# Shaping a minibinder against a nuclear transport factor 2 family protein

The surface this binder covers is formed by short helical stretches and neighbouring loops, where aromatic rings and prolines lie among small polar residues and a few charges. It belongs to a nuclear transport factor 2 family protein from Rhodobacterales.

Target sequence: MKHLILTTVLLAAPAATLADSAREIVTEGLAAVFVKRDLDTINRLFSEDYIQHNPMFPNGLDTLRGFAATSPPGFRYQIGNVIADEEQGLVAVHFRVEGFGPEPMIGVDMFRVADGRIVEHWDVLQPEVTDTVSGNPMWTPAEWPDPEAGSDARLDRPWFLADNRHARPMGKTLR

Starting binder, 64 residues: MEEEKEYLEKLMEKYKDDPEALRKALVGYLIVIGAMAKGGKISKSSAKKLKKIIKKLIEKLEKE

All structures here are modelled, so read every effect on binding as a prediction, not a measurement. Each mutant is made from the best design so far and compared with it. Substitutions are always in the binder, which begins without a reliable position on the target.

## 1. Leucine in place of Val32, valine in place of Lys41

With leucine in place of Val32 and valine in place of Lys41, predicted binding is impaired. The first adds a carbon to a side chain in the binder's second helix, and the second removes a positive charge from the following loop. Neither design has a dependable placement, and the two effects cannot be separated.

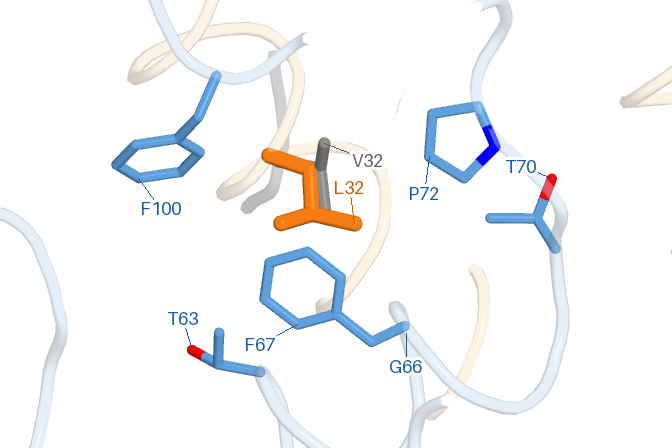
Leucine in place of Val32 near target Thr63, Gly66 and Phe67, with the old side chain gray, the new one orange and target residues blue. These views use one predicted model apiece and draw its polar contacts as dashes; the discussion ignores those that don't recur across predictions.

## 2. Alanine in place of Lys38

With alanine in place of Lys38, the binder is expected to hold the target more loosely than the best design so far does. Alanine suits a helix but gives up lysine's reach and charge. The binder's position remains uncertain, so no particular contact can be blamed.

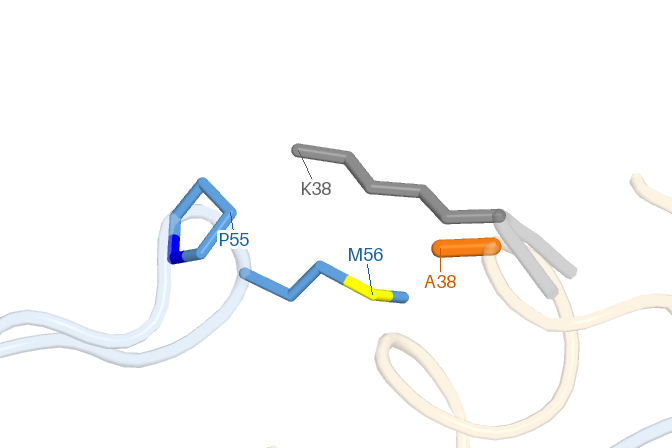
Alanine in place of Lys38, with target Pro55 and Met56.

## 3. Phenylalanine in place of Gly28

Phenylalanine in place of Gly28 is judged to bind worse in the model. A large ring now projects from the second helix where there was no side chain. Crowding is possible, but there are no trustworthy contacts to check.

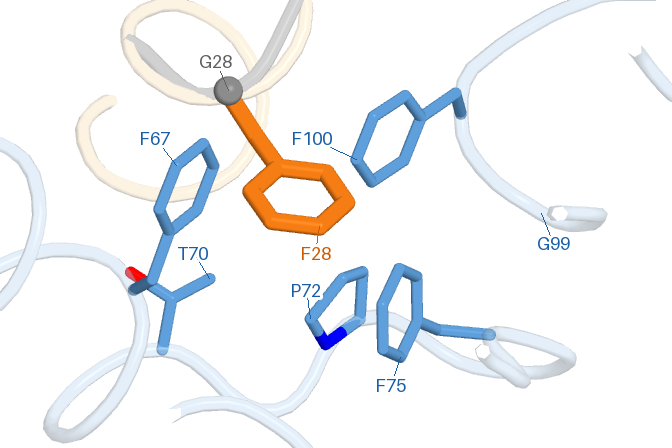
Phenylalanine in place of Gly28 near target Phe67, Pro72 and Phe100, with the old binder overlaid on the new pose.

## 4. Serine in place of Gly40

With serine in place of Gly40, the modelled association seems to deteriorate. Glycine allows backbone angles that other residues resist, which may matter in this binder loop. The placement is still too uncertain to offer an explanation at the interface.

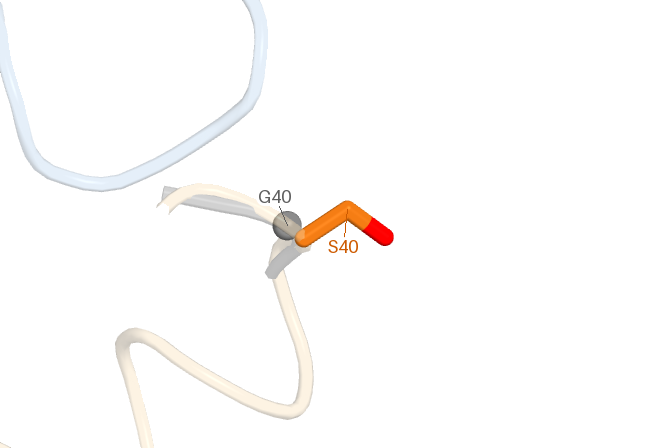
Serine in place of Gly40, with no target residue close enough to draw.

## 5. Leucine in place of Gly28

Leucine in place of Gly28 impairs predicted binding, and the binder again finds no settled position. Leucine normally favors a helix more than glycine does, yet it loses as phenylalanine did. Together they suggest that this position has little room.

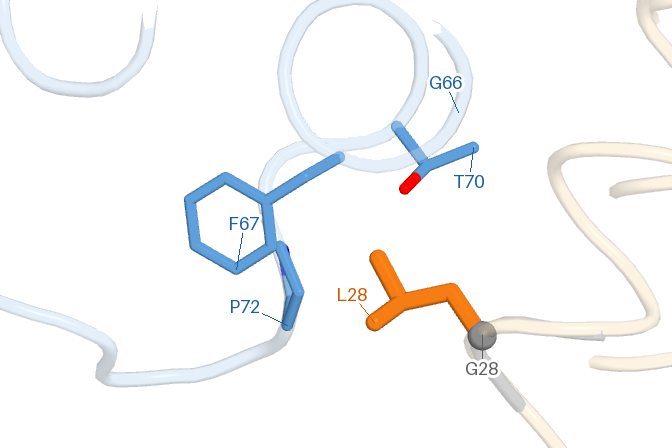
Leucine in place of Gly28, with target Gly66, Phe67, Thr70 and Pro72.

## 6. Histidine in place of Tyr29

With histidine in place of Tyr29, the binder is predicted to hold on about as tightly as the best design so far. The second helix keeps an aromatic ring, though a smaller, more polar one. A tie between two poorly placed designs says little about contacts, and tyrosine stays.

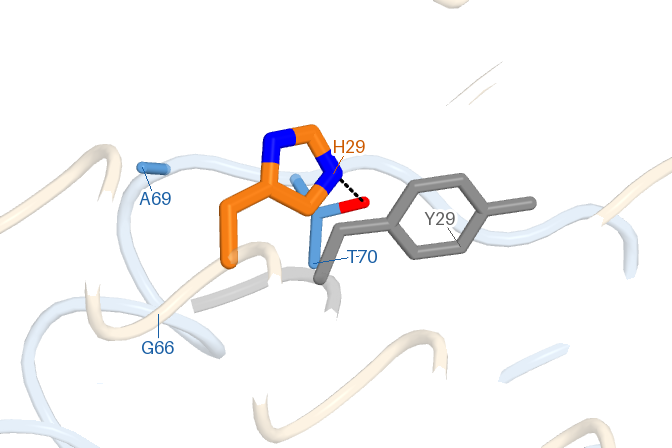
Histidine in place of Tyr29, with target Gly66, Ala69 and Thr70.

## 7. Methionine in place of Lys38

Methionine in place of Lys38 is judged worse for predicted binding. It keeps much of lysine's length without the charge. Since alanine also loses, the charge may be useful, although no reliable pose shows how.

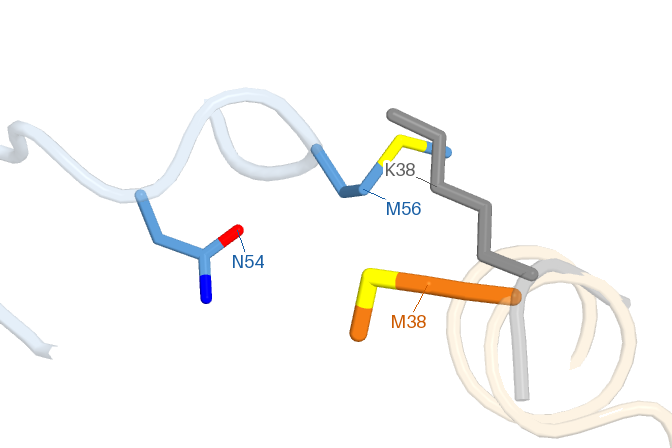
Methionine in place of Lys38, with target Asn54 and Met56.

## 8. Glutamate in place of Val32

With glutamate in place of Val32, the computed association appears to weaken. A carboxylate is costly to bury where a compact hydrophobic group might fit. That is only a possibility here, because the binder's placement is unresolved. The starting sequence remains the best design so far.

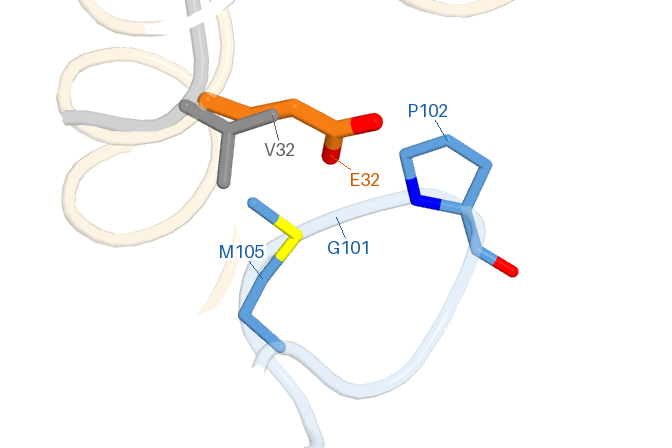
Glutamate in place of Val32, with target Gly101, Pro102 and Met105.

## 9. Glutamine in place of Tyr7, alanine in place of Lys41

With glutamine in place of Tyr7 and alanine in place of Lys41, predicted binding is improved. The binder now takes up a definite position. Gln7, in its first helix, grazes target Ser71, while Ala41 rests against target Phe100 and Gly101.

A methyl group plausibly fits that loop more easily than a long, charged lysine. Neither substitution is tested alone, however, so the credit belongs to the pair, and both are carried forward.

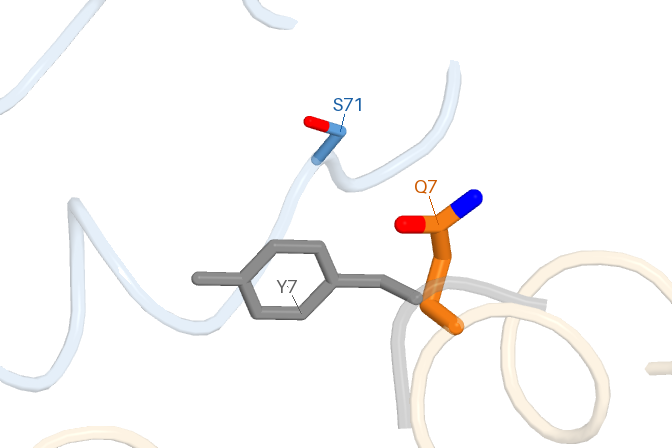
Glutamine in place of Tyr7 beside target Ser71, with the old binder overlaid on the new pose.

## 10. Methionine in place of Gly39

With methionine in place of Gly39, the binder is expected to grip more tightly than the best design so far. The glycine, at the end of the second helix, only brushes target Phe100, Gly101 and Pro102. Methionine lies against target Met56 and Phe100, and its flexible, nonpolar chain probably fills space that glycine leaves open. This substitution is kept.

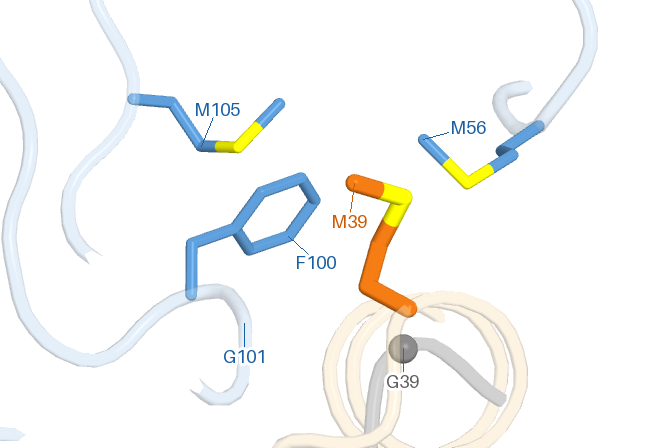
Methionine in place of Gly39, with target Met56, Phe100, Gly101 and Met105.

## 11. Leucine in place of Met36

Leucine in place of Met36 is judged to bind far better in the model. Methionine meets target Phe100, whereas leucine meets both Phe100 and Pro72. Its branched, less flexible side chain may fit these rings more snugly.

The change reaches beyond the second helix. Binder Glu4 gains a backbone hydrogen bond with target Thr70 and a contact with Ser71, and Gln7 also hydrogen-bonds to Thr70. Meanwhile binder Val27 leaves target Asp62, and Ile31 leaves Phe57 and Asp62. The large gain may therefore reflect a reseating of the binder. Leu36 is carried forward.

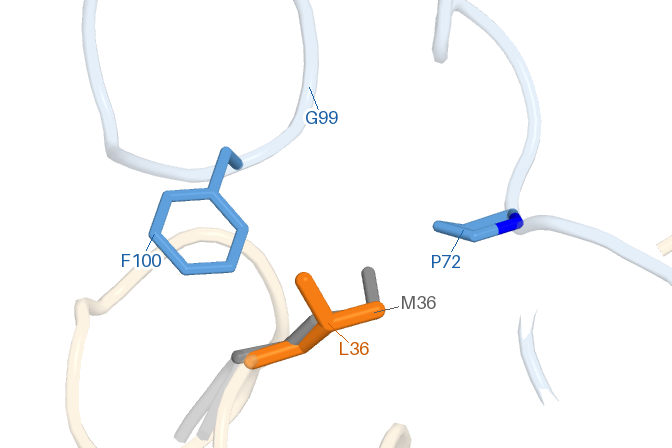
Leucine in place of Met36, with target Pro72, Gly99 and Phe100.

## 12. Proline in place of Met1

With proline in place of Met1, the predicted association seems to deteriorate. The terminal methionine lightly touches target Pro73, while proline makes no lasting contact. So small a loss does not clearly explain the result. Methionine stays.

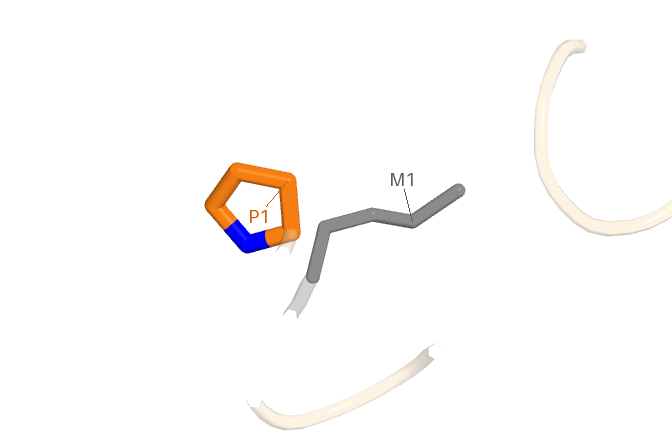
Proline in place of Met1, with no target residue near enough to show.

## 13. Valine in place of Ala25, glutamate in place of Tyr29

With valine in place of Ala25 and glutamate in place of Tyr29, computed binding is impaired. Both lie in the second helix. Position 25 keeps target Leu39 but trades Arg65 for Ala69. Position 29 keeps target Gly66 and Thr70, loses Ser71, and adds hydrogen bonds to Thr70, including its backbone.

Binder Ile31 gains target Asp62 and Thr63, but Glu4 and Gln7 lose their hydrogen bonds with Thr70, and Glu4 leaves Ser71. Glutamate may be competing with the first helix for Thr70, or the bulkier valine may shift the binder. Neither substitution is kept.

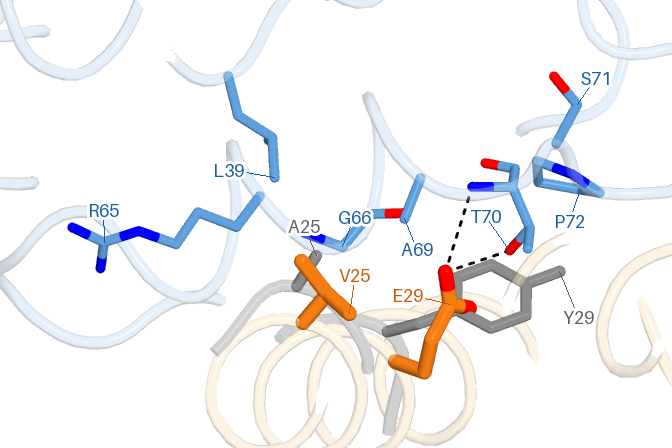
Valine in place of Ala25 and glutamate in place of Tyr29, with target Leu39, Arg65, Gly66, Ala69 and Thr70.

## 14. Isoleucine in place of Leu22

With isoleucine in place of Leu22, the binder is predicted to hold on more tightly than the best design so far. Neither side chain keeps contact with the target, so the effect is presumably indirect, perhaps through the seating of the second helix.

Binder Tyr29 gains target Pro72, Val32 gains Thr63, and Ile42 gains Pro73. In exchange, binder Glu4 leaves target Ser71 and Met39 leaves Met105. Ile22 is carried forward.

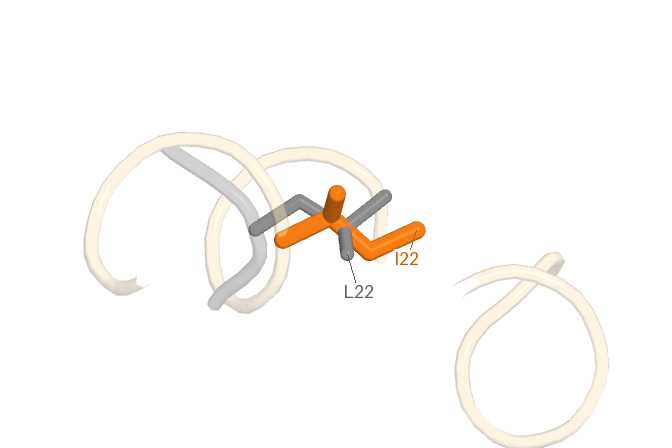
Isoleucine in place of Leu22, with no target residue within drawing range.

## 15. Histidine in place of Ala41

Histidine in place of Ala41 is judged worse for predicted binding. Like alanine, it rests against target Gly99, Phe100 and Gly101, and it adds hydrogen bonds to the backbone of Pro73, Gly99 and Gly101. Yet binder Leu8 loses target Thr70, Val32 loses Thr63, and Ile42 loses Pro73. The larger ring probably makes its local bonds at the expense of the wider fit, so alanine stays.

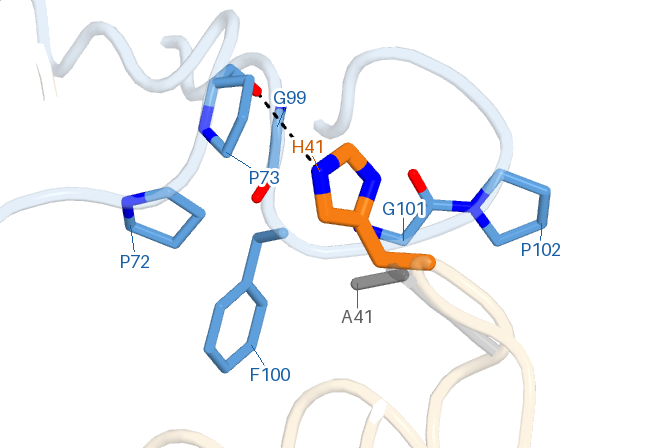
Histidine in place of Ala41, with target Pro73, Gly99, Phe100 and Gly101.

## 16. Alanine in place of Leu11

With alanine in place of Leu11, the modelled association appears to weaken. From the first helix, leucine reaches target Leu39 and Ala69, but alanine reaches only Ala69. Binder Ala25 also loses target Leu39, and Val32 loses Gly66. Leucine seems to support a small hydrophobic cluster shared by both helices, and it is retained.

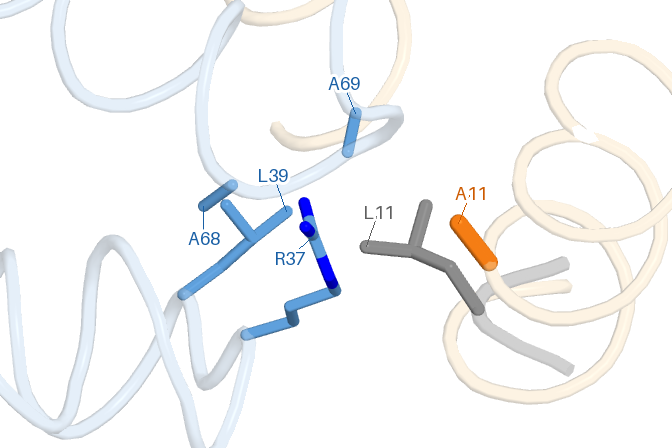
Alanine in place of Leu11, with target Arg37, Leu39, Ala68 and Ala69.

## 17. Phenylalanine in place of Val32

Phenylalanine in place of Val32 severely impairs predicted binding. Valine sits against target Thr63, Gly66 and Phe67. The ring keeps only Phe67 of these, reaching instead to Phe57, Pro72, Phe75 and Phe100.

That aromatic company looks attractive, and binder Glu3 gains target Pro73. However, Glu4 and Gln7 lose their hydrogen bonds with Thr70, and Gln7 no longer lies against it. The extra bulk likely displaces the binder, a reading consistent with the earlier losses involving leucine and glutamate. Valine stays.

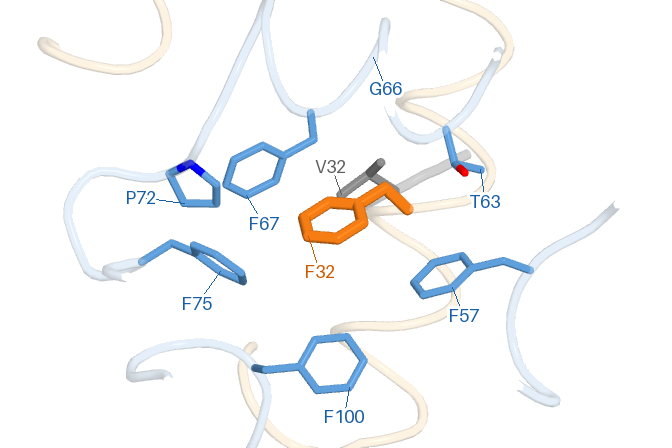
Phenylalanine in place of Val32, with target Phe57, Phe67, Pro72, Phe75 and Phe100.

## 18. Glutamate in place of Gly28

With glutamate in place of Gly28, the binder is expected to hold on far more loosely than the best design so far. Glycine just skims target Asp62, Thr63 and Gly66, and with glutamate the binder loses its defined position altogether. Repulsion from Asp62 may contribute, but uncharged phenylalanine and leucine also lose here, so lack of space is the likelier common cause.

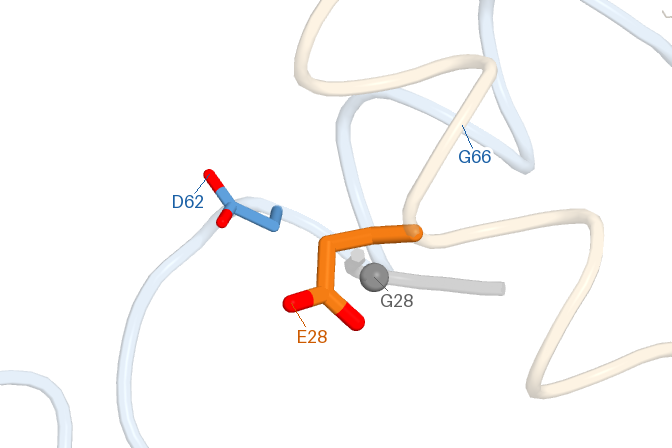
Glutamate in place of Gly28, with target Asp62 and Gly66.

## The resulting design

The best design overall is mutant 14, which carries Gln7, Ile22, Leu36, Met39 and Ala41. It is predicted to bind far better than the starting sequence, with a confidently modelled interface.

Final sequence: MEEEKEQLEKLMEKYKDDPEAIRKALVGYLIVIGALAKMGAISKSSAKKLKKIIKKLIEKLEKE

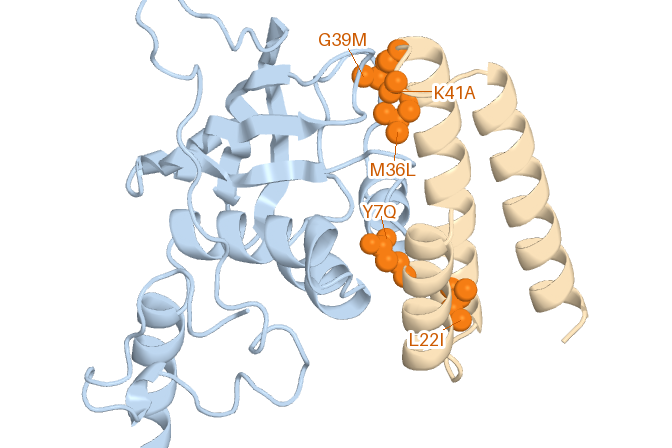
The final complex, with the target pale blue, the binder pale orange and side chains that differ from the start as orange spheres.

## What this target wants from a binder

The predictions favor nonpolar side chains sized to their surroundings. Around target Phe100, binder Leu36 also reaches Pro72, flexible Met39 reaches Met56, and small Ala41 fits against Gly99 and Gly101. Along the target helix bearing Gly66, they favor glycine at binder position 28 and compact valine at 32, with Tyr29 and Ile31 covering the surface alongside. Away from the interface, isoleucine is preferred to leucine at position 22.

The binder's first helix supplies a hydrophobic side chain, Leu11, for target Leu39 and Ala69, with Tyr15 hydrogen-bonding to target Asp38 nearby. It also supplies hydrogen bonds with target Thr70 from Glu4 and Gln7, which appear with the large predicted gain and vanish in two losing mutants.

The models argue against adding bulk or negative charge at binder positions 28 and 32, putting histidine at 41, or shortening Leu11. With less structural support, they also favor keeping Met1, Lys38 and Gly40. Above all, they disfavor new local contacts that come at the cost of the fit elsewhere along the interface.